# Substitutions in a nanobody directed at a DUF2624 protein

Target, a DUF2624 domain-containing protein from Caldibacillus debilis: MGFLENLIQMKLKTATGKDVMKISRAFELGINEAAAEKIAAYLRKNPVNILNHSDRLKLVKEISRIAGEQPAKKIYRILSELTR

Starting nanobody: EVQLVESGGGLVQPGGSLRLSCAASGRTGSIFDVAWFRQAPGQEREFVAGIVILVGTTLYADSVRGRFTNSRDNSKNTLYLQMNSLRAEDTAVYYCAAAVRPAKEGINEVSLFDYWGQGTLVTVSS

Predicted starting complex, target first:
Amino acid sequence: MGFLENLIQMKLKTATGKDVMKISRAFELGINEAAAEKIAAYLRKNPVNILNHSDRLKLVKEISRIAGEQPAKKIYRILSELTR
Amino acid sequence: EVQLVESGGGLVQPGGSLRLSCAASGRTGSIFDVAWFRQAPGQEREFVAGIVILVGTTLYADSVRGRFTNSRDNSKNTLYLQMNSLRAEDTAVYYCAAAVRPAKEGINEVSLFDYWGQGTLVTVSS
């Protein structure tokens, strides 16, 4: 696992709503605080291996359910760049 | 497109401080990494400090660790470099850089960055 993937995997285990909000602001995702906390809770309860395609699809689906299609599309693009 | 504009350079005595700013505009939501590089006369550009935005990690060159602080303000799309305890060898043109693809193995190489500012001159002299 590379430098960036290892850092991401460690962060996912302890994700907070504030962490998700920081990412939302930086990448202009448009996720509100309530949605950010729900996404963080999902990440803490559902181990995600970002190198696993099925895990990425499940995550993107959940983000779409919680925060809508636009944030989900942007996250899908980010995840795609990470796994190139 | 991302545009970067540095400011805050100037003349300062050894031991002094300066704060550099880099204002980002354009498609700033596409930026994965931001960094400061510097280039002294006759030298290649060298990494100074950088931020991996996705995880919030800040990295420093050994020569500036403990003296420089790199930070970012999302609300203004601005990258800052606080430089303390300046030395003559810190004299250089300082460049702000942004990458729109994640750097999987680190962010200390010039070739990893897609967009560059024009630079701001820092002179440390008595």
């Amino acid at each position: 696992m590379g430098f960036l993937e290892n850092l991401i995997q460690m962060k996912l285990k302890t994700a907070t709503g504030k962490d998700v909000m920081k990412i939302s602001r930086a990448f202009e995702l448009g996720i509100n605080e309530a949605a950010a906390e729900k996404i963080a809770a999902y990440l803490r309860k559902n181990p995600v291996n970002i190198l696993n395609h099925s895990d990425r699809l499940k995550l993107v689906k959940e983000i779409s359910r919680i925060a809508g299609e636009q944030p989900a599309k942007k996250i899908y693009r980010i995840l795609s760049e990470l796994t190139r | 497109e991302v545009q970067l504009v540095e400011s805050g350079g100037g003349l300062v005595q050894p031991g002094g401080s300066l704060r550099l700013s880099c204002a980002a505009s354009g498609r700033t939501g596409s930026i994965f990494d931001v960094a400061w590089f510097r280039q002294a006369p006759g030298q290649e550009r060298e990494f100074v400090a950088g931020i991996v935005i996705l995880v919030g990690t800040t990295l420093y060159a050994d020569s500036v660790r403990g003296r420089f602080t790199n930070s970012r303000d999302n609300s203004k799309n601005t990258l800052y470099l606080q430089m303390n305890s300046l030395r003559a060898e810190d004299t250089a043109v300082y460049y702000c850089a942004a990458a729109v693809r994640p750097a999987k193995e680190g962010i200390n190489e010039v070739s990893l960055f897609d967009y560059w500012g024009q630079g701001t001159l820092v002179t440390v002299s008595s």

The site is largely helical. On the target, hydrophobic Leu7, Ile8, Phe27, Ile78 and Leu82 lie alongside charged Lys11, Glu28, Glu81 and Arg84, and all three nanobody CDR loops make contact. Numbering is sequential along each chain, not by an antibody scheme. All structures and outcomes are computed, and none has been checked by experiment. Each variant is built on and compared with the incumbent, the best design so far.

Variant 1. P102V+A103N alters CDR3, where Pro102 rests against target Glu81 and Leu82, and Ala103 grazes target Phe3 and Leu4. The pair is superior by the score and becomes the incumbent. Val102 keeps the Glu81 contact, Asn103 remains peripheral, and binder Thr57 reaches target Leu7. Removing proline may let the loop settle differently, but neither substitution can be credited alone.

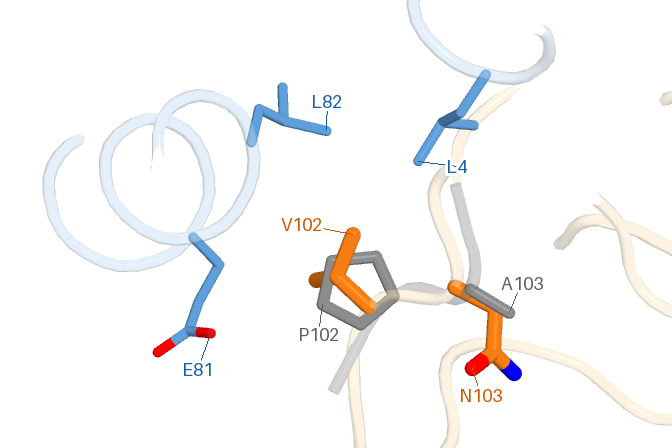
P102V+A103N near target Leu4, Glu81 and Leu82, with old side chains gray, new ones orange and target residues blue. Only one of the repeated predictions is pictured each time, with dashes for its possible hydrogen bonds; a bond that most other predictions lack is treated as absent in the text.

Variant 2. T57M+V102E replaces CDR2 Thr57, which touches target Leu7, and Val102, which touches target Glu81. The change is predicted to be severely damaging, and no reliable pose emerges. Glu102 would bring a negative charge beside Glu81, although the longer methionine could also be responsible.

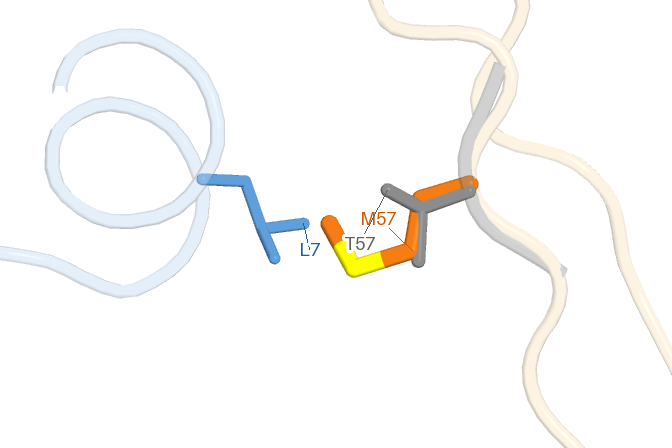
T57M overlaid on the earlier pose, with target Leu7.

Variant 3. V52R puts a long, charged side chain in place of a CDR2 valine lying against target Phe3. It is predicted to be advantageous and is carried forward. Arg52 itself only brushes target Leu4, and binder Thr57 and Leu59 lose contacts. However, binder Thr28 hydrogen-bonds to target Glu28, Phe32 meets target Glu81, and Val55 meets target Leu4, suggesting an indirect benefit from reseating the loops.

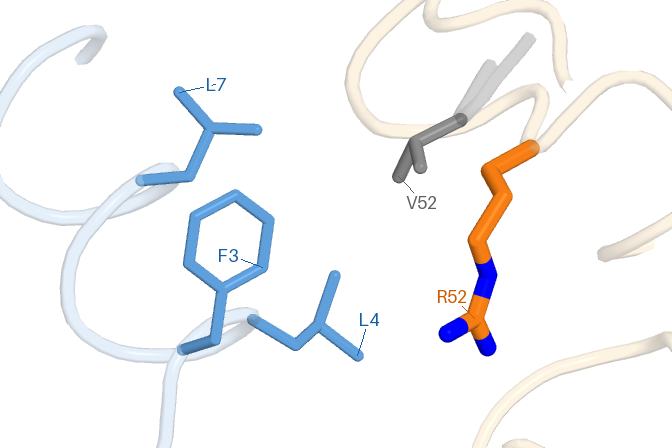
V52R with target Phe3, Leu4 and Leu7.

Variant 4. R101L removes the charge from a CDR3 residue that only skims target Glu81. The variant is far inferior by the score and has no dependable pose. So light a contact does not explain this; arginine may support the loop or attract Glu81 from a distance.

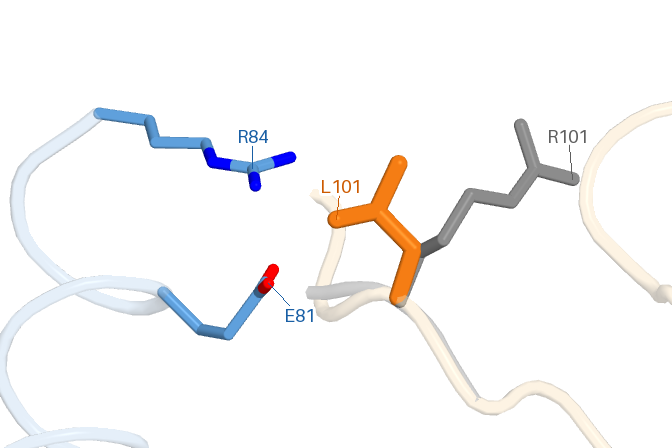
R101L overlaid on the earlier pose, with target Glu81 and Arg84.

Variant 5. F32I+L54Q changes CDR1 Phe32, which lies against target Phe27, Ile78 and Glu81, and CDR2 Leu54, which contacts target Ile8, Phe27, Ile78 and Leu82. The predicted damage is severe, leaving the complex unresolved. Losing an aromatic ring while adding a polar amide probably spoils the fit to this hydrophobic patch.

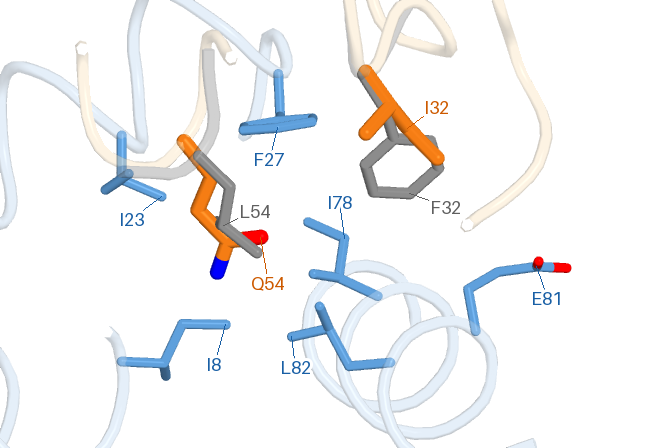
F32I+L54Q overlaid on the earlier pose, with target Ile8, Phe27, Ile78 and Leu82.

Variant 6. K104A truncates a CDR3 lysine that forms a salt bridge with target Glu5 and hydrogen bonds to the backbone of target Leu82 and Arg84. By the score it is greatly inferior, with no credible placement. Alanine has neither the reach nor the charge to link these two ends of the target chain, which likely explains the loss.

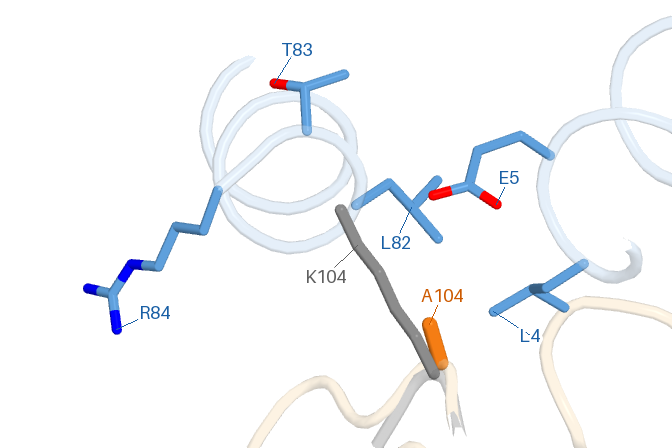
K104A overlaid on the earlier pose, with target Glu5, Leu82 and Arg84.

Variant 7. V102N introduces an amide where valine now touches both target Glu81 and Leu82. It is predicted to be highly damaging. Asn102 retains both contacts and adds hydrogen bonds involving backbone with target Glu81 and Arg84, but binder Lys104 loses its packing against target Glu5 and its bond to the Leu82 backbone. The new bonds seem to come at the expense of a more valuable neighbor.

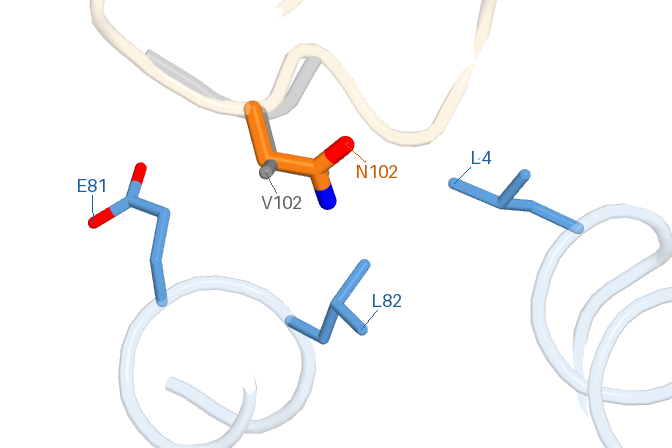
V102N with target Leu4, Glu81 and Leu82.

Variant 8. G29N+V55T replaces CDR1 Gly29, in faint contact with target Ala26, Phe27 and Glu28, and CDR2 Val55, which nestles among target Leu4, Leu7, Ile8 and Lys11 and has a backbone hydrogen bond to Lys11. The result is much inferior by the score. Asn29 gains contacts with target Glu28 and Arg77, but Thr55 only grazes Leu4 and Leu7, and binder Leu54 leaves target Ile8 and Ile78. Threonine is shaped like valine, so its hydroxyl may be what this nonpolar surface rejects, though Asn29 could contribute.

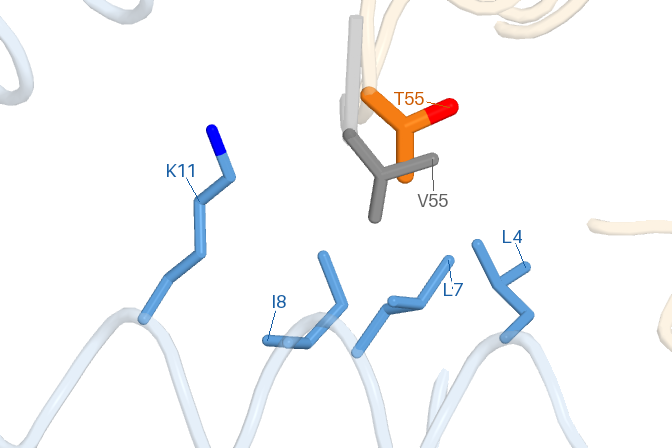
V55T with target Leu4, Leu7, Ile8 and Lys11.

Variant 9. F32M+L54S again alters the two residues that share target Phe27 and Ile78. Heavy damage is predicted, and the binder finds no convincing pose. Methionine is hydrophobic but lacks a flat ring, and the small, polar serine would leave much of leucine's space empty.

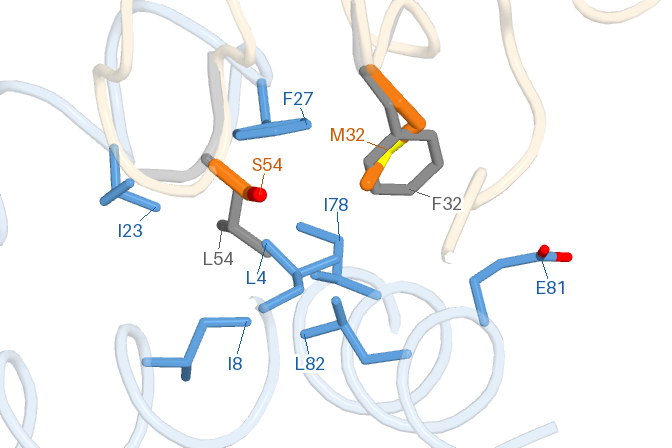
F32M+L54S overlaid on the earlier pose, with target Ile8, Phe27, Ile78 and Leu82.

Variant 10. G29L+R52K enlarges the glycine beside target Ala26 through Glu28 and exchanges the arginine near target Leu4 for another cation. This variant is far inferior by the score, its placement uncertain. Leucine may crowd CDR1, or lysine may fail to reproduce arginine's effect on the loops.

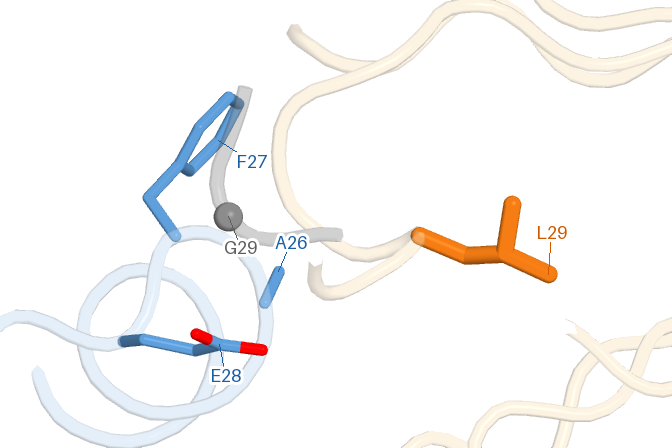
G29L overlaid on the earlier pose, with target Ala26, Phe27 and Glu28.

Variant 11. G29L+F32R pairs that same leucine with an arginine replacing the ring against target Phe27, Ile78 and Glu81. The combination is predicted to be very damaging and yields no trustworthy pose. Arginine could in principle pair with Glu81, but would bring charge to the hydrophobic patch.

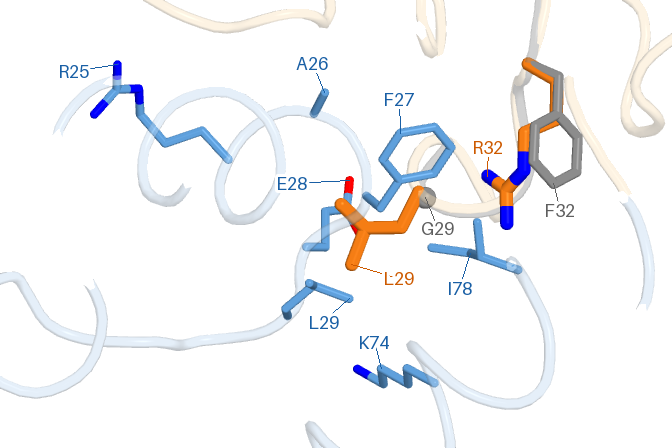
G29L+F32R overlaid on the earlier pose, with target Ala26, Phe27, Glu28 and Ile78.

Variant 12. G29L+V102K changes the glycine near target Phe27 and the valine on target Glu81 and Leu82. The score rates it greatly inferior, and no pose is well defined. Lysine's charge complements Glu81, but its length might disturb CDR3. Leu29 is common to three unfavorable variants, yet is never tested alone.

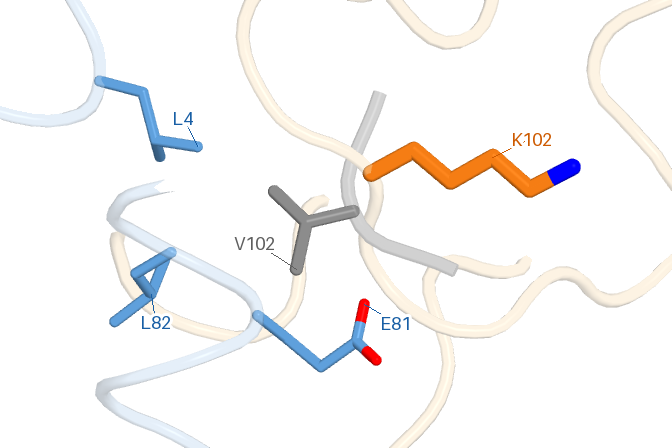
V102K overlaid on the earlier pose, with target Leu4, Glu81 and Leu82.

Variant 13. F32Q+L54V makes one of the residues covering target Phe27 and Ile78 polar and shortens the other. The prediction is severe damage, without a reliable complex. Valine preserves hydrophobicity but may lack reach, while glutamine offers little nonpolar surface.

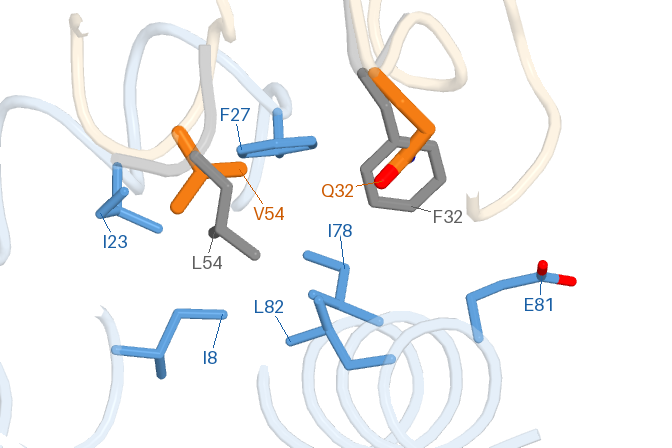
F32Q+L54V overlaid on the earlier pose, with target Ile8, Phe27, Ile78 and Leu82.

Variant 14. V102P+E105D restores proline where valine contacts target Glu81 and Leu82, and shortens CDR3 Glu105, which has no consistent target partner. It is far inferior by the score. The binder shifts, placing Pro102 against target Lys22, while Leu54 loses target Leu82 and Val55 loses target Ile8. Proline suited the original pose, so the cause may be Asp105 or the combination with substitutions adopted since.

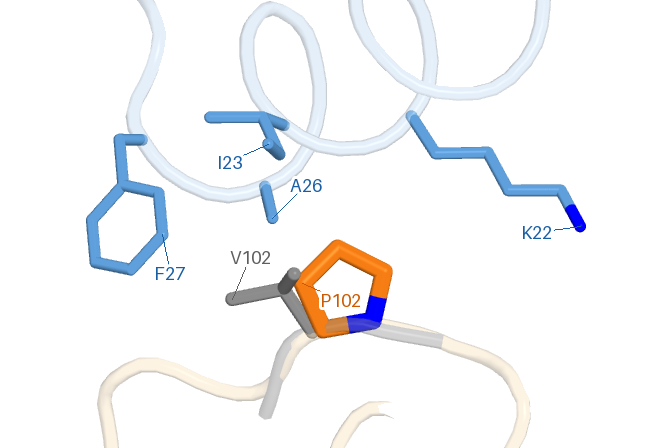
V102P with the earlier binder overlaid on the new pose, near target Lys22, Ile23, Ala26 and Phe27.

Variant 15. S30R+I53L changes CDR1 Ser30, which makes no lasting target contact, and CDR2 Ile53, which rests on target Phe27. The pair is predicted to be advantageous and becomes the incumbent. Leu53 covers target Ala26 as well as Phe27, Arg30 lies against target Arg77 despite their like charges, and framework Asn74 reaches target Arg25. Broader packing plausibly outweighs Leu54's lost contact with target Leu82, though the two substitutions are not separated.

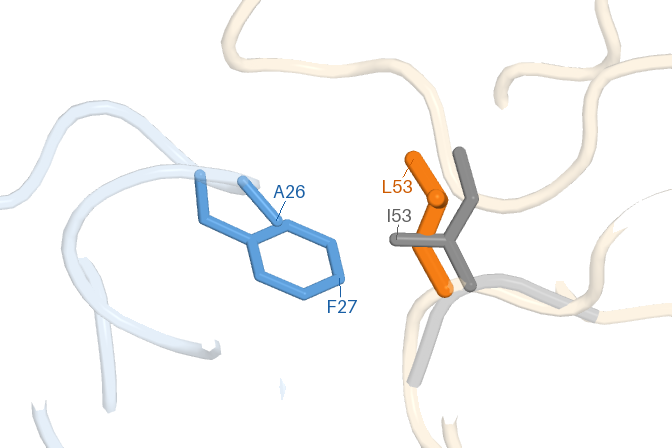
I53L with target Ala26 and Phe27.

Variant 16. F32Y+L54V adds a hydroxyl to the ring against target Phe27, Ile78 and Glu81, and shortens Leu54, now resting only on Phe27. Even this conservative pair is predicted to be severely damaging, with no dependable pose. The hydroxyl may be hard to accommodate, or valine too short.

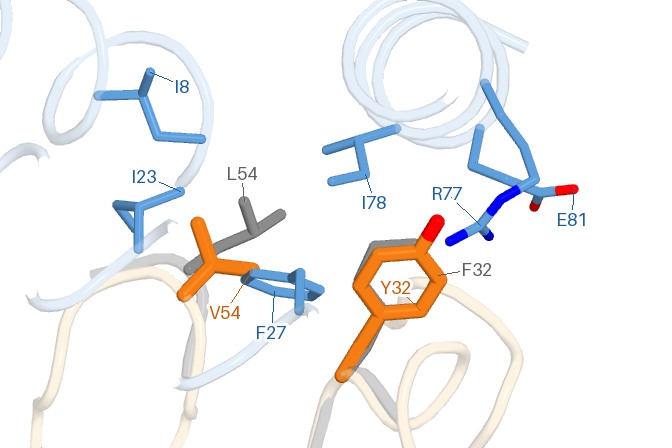
F32Y+L54V overlaid on the earlier pose, with target Phe27, Ile78 and Glu81.

The best design is variant 15, which carries S30R+V52R+I53L+P102V+A103N. It is far superior to the start by the score, and its interface is predicted with confidence.

Final sequence: EVQLVESGGGLVQPGGSLRLSCAASGRTGRIFDVAWFRQAPGQEREFVAGIRLLVGTTLYADSVRGRFTNSRDNSKNTLYLQMNSLRAEDTAVYYCAAAVRVNKEGINEVSLFDYWGQGTLVTVSS

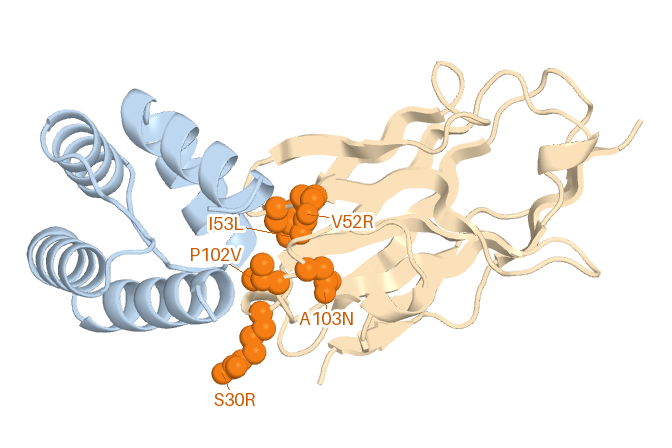
The final complex, with the target pale blue, the binder pale orange and side chains that differ from the start as orange spheres.

The predictions favor hydrophobic cover for two target patches: binder Phe32, Leu53 and Leu54 around Phe27, and binder Val55 among Leu4, Leu7, Ile8 and Lys11. In CDR3 they favor a long cation, Lys104, bridging target Glu5 and the C-terminal backbone, with compact, nonpolar Val102 on target Glu81 and Leu82. Arginine is preferred to valine at binder position 52 and to leucine at 101, despite little direct contact. At the rim, binder Thr28 and Asn77 hydrogen-bond to target Glu28, and Gly29 to target Arg77.

The clearest changes to avoid are truncating Lys104, replacing Arg101 with leucine and putting asparagine at 102. Enlarging Gly29, making position 55 polar and altering Phe32 or Leu54 are also disfavored, although that evidence comes only from paired substitutions. Added hydrogen bonds bring no predicted benefit here when established packing is lost with them.